# Designing a nanobody against a DivIVA domain-containing protein

The target is a DivIVA domain-containing protein from Candidatus Moranbacteria bacterium, possibly just one domain of it. The site is mostly helical, with acidic side chains running alongside a hydrophobic patch and a few basic residues nearby.

Target sequence: MMTYDIDPNRSFEQNIFFEVKRRAHEQGVTDLNEYLDLVTEVIAEKLDDGVLTKHDDLTQLRSDLEHRFSELGDVTDEY

Starting nanobody: QVQLQESGGGLVQAGGSLRLSCTASGRTIGILSMGWFRQAPGKEREFVATVGWRSGSTDYADSVKGRFTISRDNAKNTVYLQMNSLKPEDTAVYYCAAGVLNLDSPDNFDVYWGQGTQVTVSS

Backbone model:
């Protein structure tokens, strides 16, 4: 079994990253600060939906997603 | 980071109605909820109503249920409080509040407050 399938944080991270990348593409976001704003927005939505809670390590999740900023650089390859 | 501006307060006779508005500006991206608190002279600030920003889910203090209605317009970053059947005991300064996700803060959450708007209900 892959580590990603067992680690709930990685499952949430992947879902959040895909949503952030999609929004970044639609809005033409290429700046780190704008990317982190999208990350904040998506995490807020997941908290509101109950998918994430205050007891999740949101600081670590934000840090992990920040490190993936470089993966936005080639939006055409994602298609 | 978030600024809240209330409006709509004033003087009204008992049994009357008022509608309060609160508009959020600045870095509104992390808003989770907005709501209203009030503080009468010599009393502690008390909860009045709240609305979940995405869910639209509402909650009310027992003292206002059935008389006050909170609603939101997400496109305008604005929350409203419709106050009907007002009583003299509703006299207070009404404060807008926003619960905001802030991933750079130690506990990831901040609360922002407006400056308040006076509501006075006369007999």
């Amino acid at each position: 079994m892959m580590t990603y399938d067992i680690d709930p944080n990685r499952s949430f991270e992947q879902n959040i990253f895909f949503e952030v990348k999609r929004r970044a593409h639609e809005q033409g976001v290429t700046d780190l600060n704008e990317y982190l704003d999208l990350v904040t927005e998506v995490i807020a939505e997941k908290l509101d939906d109950g998918v994430l809670t205050k007891h999740d390590d949101l600081t670590q999740l934000r840090s992990d997603l920040e490190h993936r900023f470089s993966e936005l650089g080639d939006v055409t390859d994602e298609y | 980071q978030v600024q809240l501006q209330e409006s709509g307060g004033g003087l009204v006779q008992a049994g009357g109605s008022l509608r309060l508005s609160c508009t959020a500006s600045g870095r509104t991206i992390g808003i989770l909820s907005m709501g209203w608190f009030r503080q009468a002279p010599g009393k502690e600030r008390e909860f009045v109503a709240t609305v979940g920003w995405r869910s639209g889910s509402t909650d009310y203090a027992d003292s206002v249920k059935g008389r006050f209605t909170i609603s939101r317009d997400n496109a305008k970053n604005t929350v409203y409080l419709q106050m009907n059947s007002l009583k003299p005991e509703d006299t207070a300064v009404y404060y807008c509040a926003a619960g905001v996700l802030n991933l750079d803060s130690p506990d990831n959450f901040d609360v922002y407050w407006g400056q308040g708007t006076q509501v006075t209900v006369s007999s």

All structures and binding changes here come from computation, with nothing measured at the bench. Numbering runs sequentially along each chain and follows no antibody scheme.

At the start, the nanobody's CDR1 loop lies along the target from Asp37 to Leu47, CDR2 meets target Glu45 and Asp48, and CDR3 covers target Ile43, Leu47 and Leu58 and reaches to Arg62. Every swap is made in the nanobody and judged against the working design, meaning the best one so far.

## CDR1 and its neighbouring loops

Design 1. Swapping Leu32 to Ala in CDR1 and Asp104 to Arg in CDR3 seems to diminish predicted affinity. Leu32 sits against target Ala44 and Leu47, while Asp104 forms a salt bridge with target Arg62. The variant has no reliable placement, so its contacts are unknown. Lost packing and a positive charge facing another are both plausible costs.

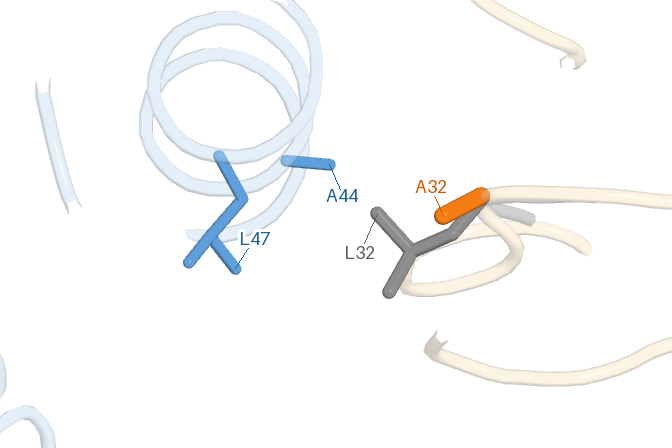
Leu32 to Ala, overlaid on the earlier pose, with the old side chain gray, the new one orange, and target Ala44 and Leu47 blue. The close-ups each come from a single predicted structure, whose polar contacts are dashed; the text counts only contacts that most of the models share.

Design 2. If we change Ile29 to Ala in CDR1, what we see is roughly steady predicted binding. Isoleucine touches target Asp37, Thr40 and Glu41, whereas alanine reaches only Asp37. The extra contacts apparently add little, perhaps because a hydrophobic side chain gains little from such polar partners. The working design keeps Ile29.

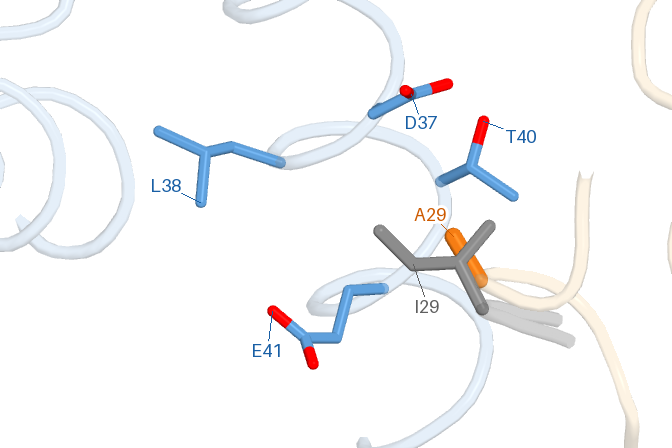
Ile29 to Ala beside target Asp37, Thr40 and Glu41.

Design 3. Predicted binding with Gly30 to Gln in CDR1 and Arg54 to Lys in CDR2 worsens. Gly30 grazes target Thr40 and Ala44, and Arg54 rests on target Glu45 and Asp48. No dependable complex emerges. Glutamine may crowd the helix, or lysine may be a poor substitute for arginine's broad, flat tip.

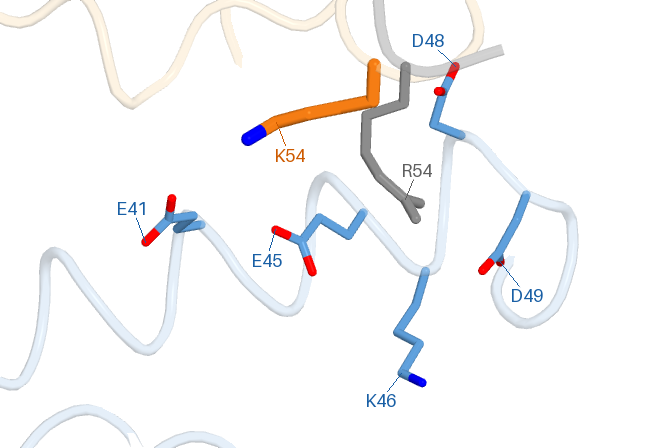
Binder Arg54 to Lys near target Glu45, Asp48 and Asp49.

Design 4. Changing Arg27 to Trp and Leu32 to Phe, both in CDR1, seems to lower modelled affinity. Tryptophan cannot replace the salt bridge from Arg27 to target Asp37, and phenylalanine may be too bulky beside target Ala44 and Leu47. With the variant's position uncertain, either could be responsible.

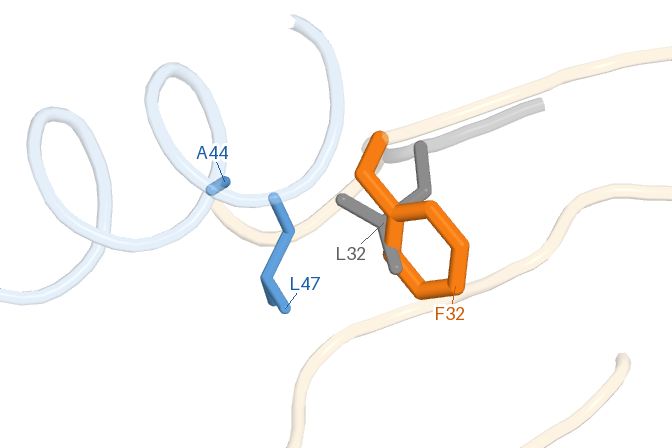
Leu32 to Phe next to target Ala44 and Leu47.

## Around target Ala44 and Leu47

Design 5. If we introduce Leu32 to Gly along with Leu101 to Ser in CDR3, the prediction is looser binding. Leu101 lies across target Thr40, Ile43, Ala44 and Leu47, sharing the last two with Leu32. Removing both leucines presumably strips much of the cover from this patch, and no convincing pose remains.

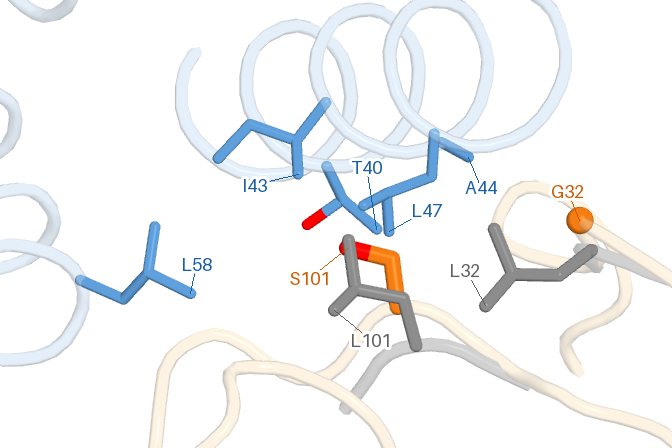
Leu101 to Ser and Leu32 to Gly facing target Thr40, Ile43, Ala44 and Leu47.

Design 6. Computed binding with Leu32 to Met and CDR3's Phe109 to Gln weakens. Phe109 contacts target Leu47, Lys54 and Leu58. The variant cannot be placed with confidence. Methionine stays hydrophobic, so losing the ring is the likelier cost, though that is an inference. The starting nanobody is still the working design.

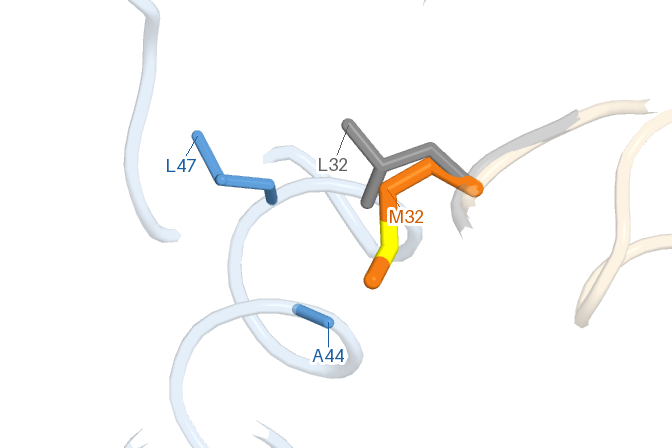
Leu32 to Met, superimposed on the earlier pose, by target Ala44 and Leu47.

Design 7. Swapping Leu32 to Pro and Arg54 to Tyr seems to enhance predicted affinity. Proline keeps the contacts with target Ala44 and Leu47 and adds Asp48. Tyrosine extends arginine's footprint on target Glu45 and Asp48 to include Glu41 and Ala44, and makes a backbone hydrogen bond to Asp48.

The neighbours respond too: binder Trp53 and Ser55 gain hydrogen bonds to target Asp48, while Ile29 lets go of target Glu41. Proline may stiffen CDR1 while the flat tyrosine ring helps CDR2 settle against the helix, but their shares cannot be separated. Both swaps enter the working design.

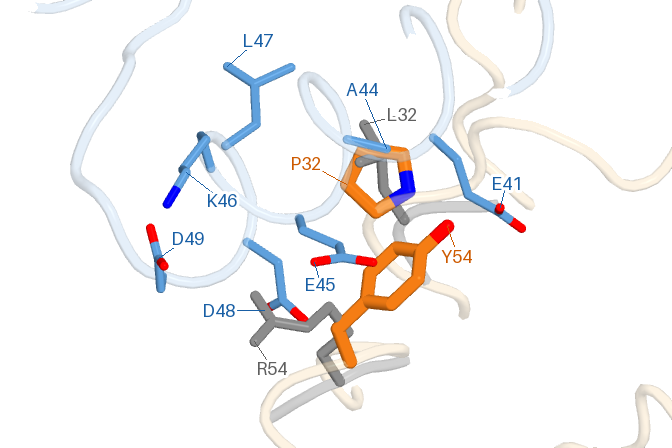
Arg54 to Tyr and Leu32 to Pro along target Glu41, Ala44, Glu45, Leu47 and Asp48.

Design 8. If we change Gly30 to His and Pro32 to Lys, we see much looser modelled binding. Both original residues are compact and lie close to target Ala44. No trustworthy pose results. The larger side chains may not fit, and lysine would bring a charge up against target Leu47.

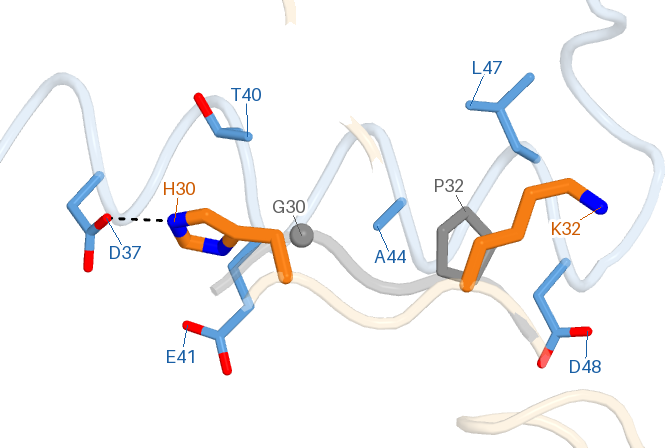
Gly30 to His and Pro32 to Lys near target Thr40, Ala44, Leu47 and Asp48.

## The acidic edge and the hydrophobic patch

Design 9. Predicted binding with Ser55 to Thr in CDR2 improves. Threonine retains serine's backbone and side-chain hydrogen bonds to target Asp48 and now also nestles against target Asp48 and Asp49. This swap stands alone, so the gain belongs to it, probably because the extra methyl group adds packing without sacrificing the hydroxyl. Thr55 is carried forward.

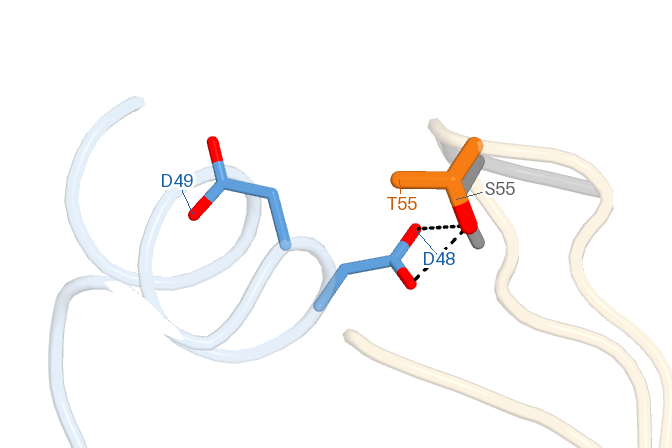
Ser55 to Thr beside target Asp48 and Asp49.

Design 10. Changing Gly30 to Glu and Phe109 to Arg seems to diminish computed affinity sharply. In the working design, Gly30 skims target Thr40 and Ala44, and Phe109 leans on target Leu47. The new contacts are unresolved, but glutamate would approach an already acidic helix, and arginine would put a charge on a hydrophobic surface.

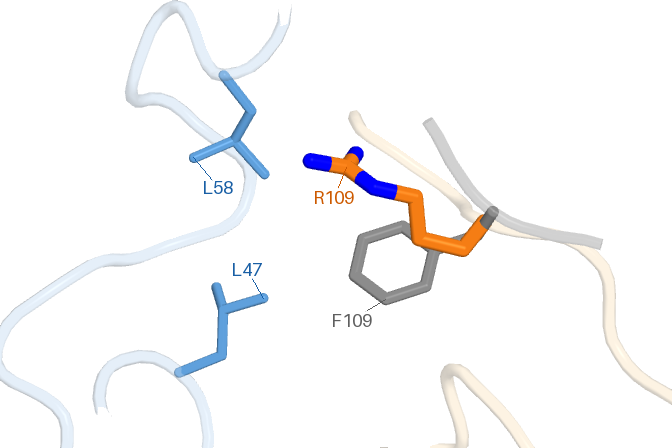
Phe109 to Arg, overlaid on the earlier pose, near target Leu47 and Leu58.

Design 11. If we introduce Ile31 to Phe in CDR1 and Thr55 to Arg, expected binding becomes far looser. Ile31 only brushes target Ala44, whereas Thr55 is hydrogen-bonded to target Asp48. The variant finds no clear docking position. Arginine looks attractive beside aspartates, but it gives up the short hydroxyl-bearing side chain, and the new phenylalanine could also disturb CDR1.

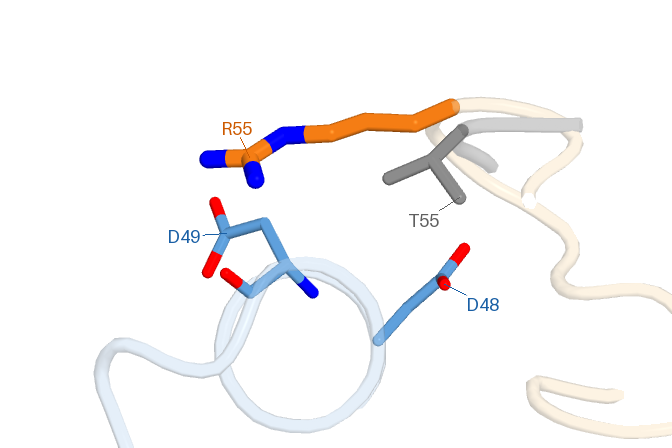
Thr55 to Arg, set on the earlier pose, by target Asp48 and Asp49.

Design 12. Modelled binding with Tyr54 to Lys and Leu101 to Ile worsens greatly. The new lysine keeps the backbone hydrogen bond to target Asp48 and forms a salt bridge with target Glu45. However, it loses tyrosine's packing against target Glu41, Ala44 and Asp48, and comes near the like charge of target Arg23. Isoleucine touches the same residues as leucine, so the contacts point toward the lysine, though isoleucine's different branching may matter too.

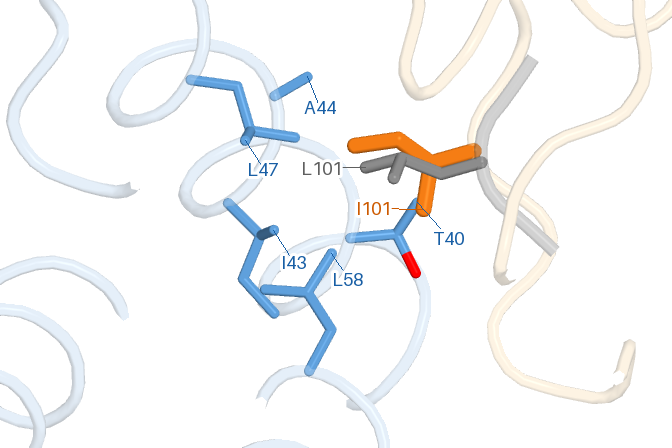
Leu101 to Ile against target Thr40, Ile43, Ala44 and Leu47.

Design 13. Swapping Leu101 to Phe and Phe109 to Ile seems to cut predicted affinity severely. Both original side chains meet target Leu47, with Leu101 in the middle of the patch. Although the replacements are hydrophobic too, no credible complex is found, which suggests that this surface is selective about shape.

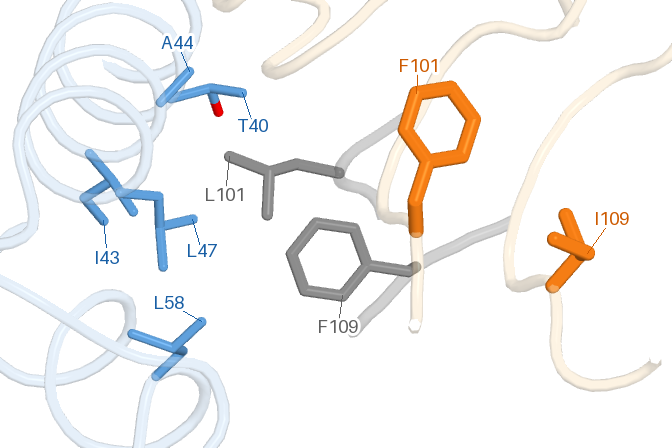
Leu101 to Phe and Phe109 to Ile, overlaid on the earlier pose, around target Ile43, Leu47 and Leu58.

Design 14. If we change Arg27 to Gln and Tyr54 to Phe, we get looser computed binding. Glutamine loses the salt bridge to target Asp37 and makes no lasting contact in its place. Phenylalanine preserves tyrosine's packing partners and the backbone hydrogen bond to target Asp48. The missing salt bridge is the more visible explanation, but a role for the tyrosine hydroxyl cannot be excluded.

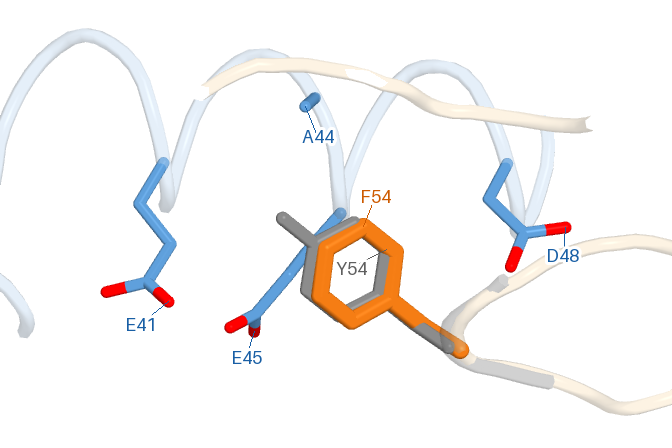
Tyr54 to Phe along target Glu41, Ala44, Glu45 and Asp48.

## From CDR1 across to target Lys54 and Arg62

Design 15. Predicted binding with Pro32 to Arg falls steeply. Proline fits against target Ala44 and Leu47, and this swap alone is enough to leave the pose undetermined. A long, charged side chain probably suits that spot poorly despite nearby target Asp48, and the loop may also miss proline's rigidity.

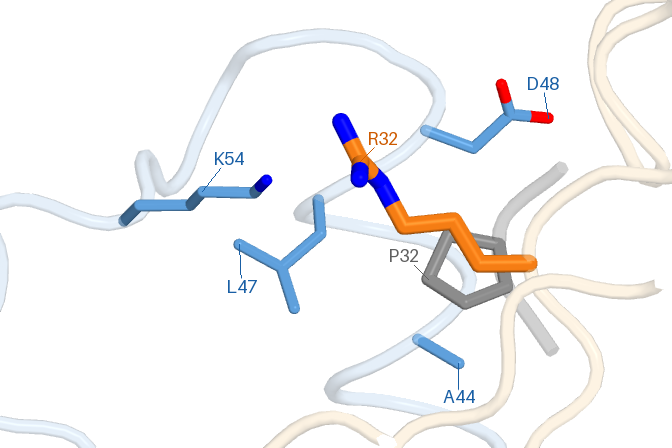
Pro32 to Arg near target Ala44, Leu47, Asp48 and Lys54.

Design 16. Changing Gly30 to Glu and Asp104 to Arg seems to reduce modelled affinity drastically. Glutamate would add bulk and charge near target Thr40 and Ala44, and arginine would turn the salt bridge with target Arg62 into a repulsion. There is no reliable structure to distinguish these ideas. The working design remains design 9.

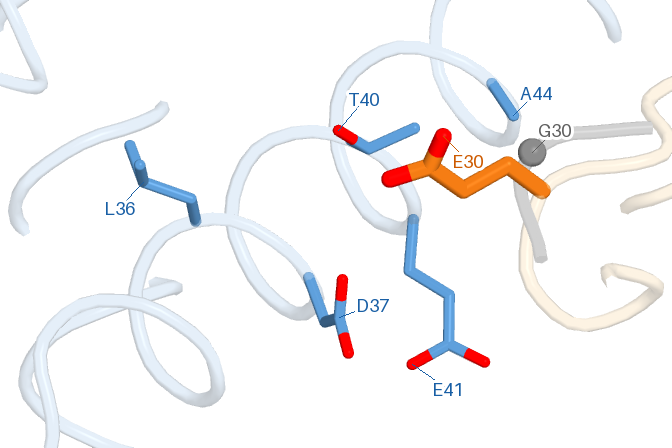
Gly30 to Glu, superimposed on the earlier pose, by target Asp37, Thr40, Glu41 and Ala44.

Design 17. If we introduce Gly99 to Asp and Leu103 to Phe, both in CDR3, what we see is tighter predicted binding. Gly99 has no consistent partner, whereas aspartate forms a salt bridge with target Lys54. Phenylalanine keeps leucine's contacts with target Thr40 and Arg62 and also reaches Ile43 and Leu58.

Elsewhere, binder Phe109 regains contact with target Lys54, and Asp104 loses its salt bridge to target Arg62. The new charge pair and wider hydrophobic cover together appear to outweigh that loss. Both swaps join the working design.

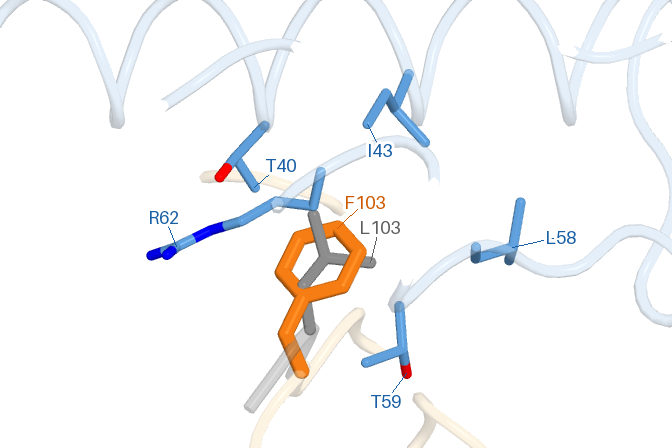
Leu103 to Phe among target Thr40, Ile43, Leu58 and Arg62.

Design 18. Computed binding with Leu101 to Ala and Phe109 to Tyr worsens greatly. Alanine retains only a glancing contact with target Leu47, and tyrosine holds target Leu47 and Lys54 but loses Leu58. The nanobody shifts, breaking the salt bridge from Asp99 to target Lys54 and the hydrogen bond from binder Asn108 to target Thr59. A gap at the centre, an added hydroxyl, or both may unseat CDR3.

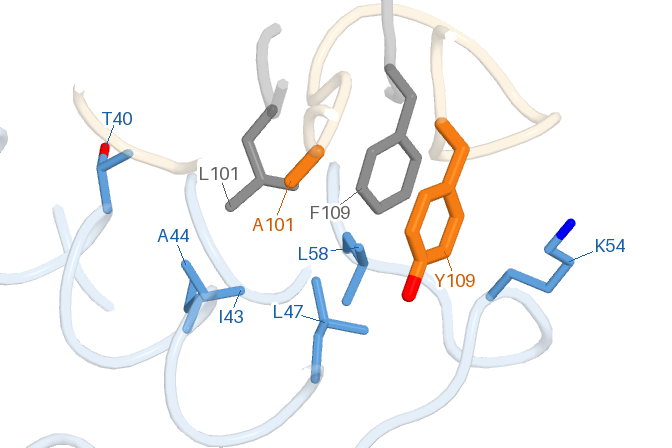
Phe109 to Tyr and Leu101 to Ala facing target Ile43, Leu47, Lys54 and Leu58.

Design 19. Swapping Thr55 to Arg and Phe103 to Leu seems to diminish predicted affinity heavily. This removes the hydroxyl that bonds to target Asp48 and the ring that reaches target Ile43 and Leu58, and no well-defined complex remains. Earlier working designs dock with Leu103, so suspicion falls more on arginine, though it is never tested alone.

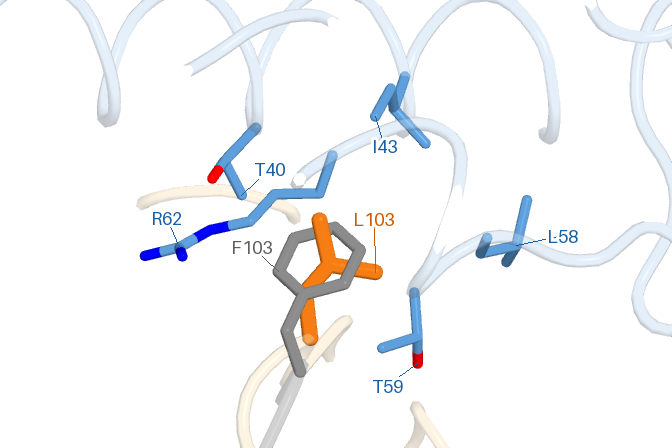
Phe103 to Leu beside target Thr40, Ile43, Leu58 and Arg62.

## The whole interface

The best overall is design 17, carrying Leu32 to Pro, Arg54 to Tyr, Ser55 to Thr, Gly99 to Asp and Leu103 to Phe. Its predicted binding is far better than the starting nanobody's, although confidence in the modelled interface is only moderate.

Final nanobody: QVQLQESGGGLVQAGGSLRLSCTASGRTIGIPSMGWFRQAPGKEREFVATVGWYTGSTDYADSVKGRFTISRDNAKNTVYLQMNSLKPEDTAVYYCAADVLNFDSPDNFDVYWGQGTQVTVSS

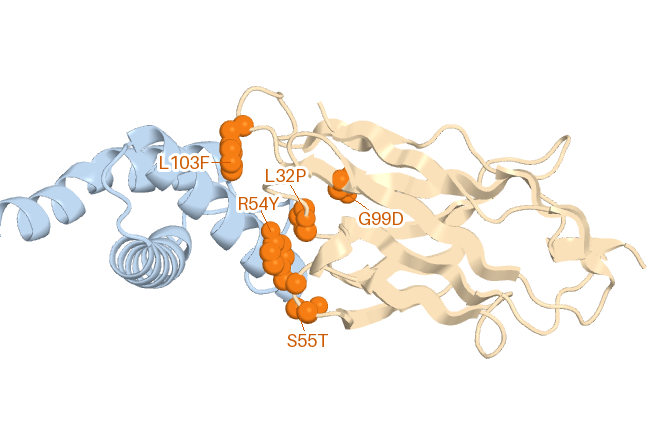
The final complex, with the target pale blue, the binder pale orange, and side chains that differ from the start as orange spheres.

The predictions favor well-fitted hydrophobic cover over target Ile43, Ala44, Leu47 and Leu58, supplied by binder Leu101, aromatic Phe103 and Phe109, and compact Pro32. Along the acidic edge they favor neutral residues: a ring at binder position 54 and threonine at 55, with CDR2 hydrogen-bonding to target Asp48. Around the rim, the preferred design pairs Arg27 with target Asp37, Asp99 with target Lys54, and Asn108 with target Thr59. Binder Ile29 can shrink with little predicted effect.

The clearest thing to avoid is arginine at binder position 32. Paired swaps also argue, less directly, against enlarging binder Gly30, reshaping Leu101, replacing Phe109, neutralizing Arg27 or reversing the charge of Asp104. Acidic as this site is, designs with lysine at binder position 54 or arginine at 55 fare poorly, so the predictions favor close fit and hydrogen bonds there over added positive charge.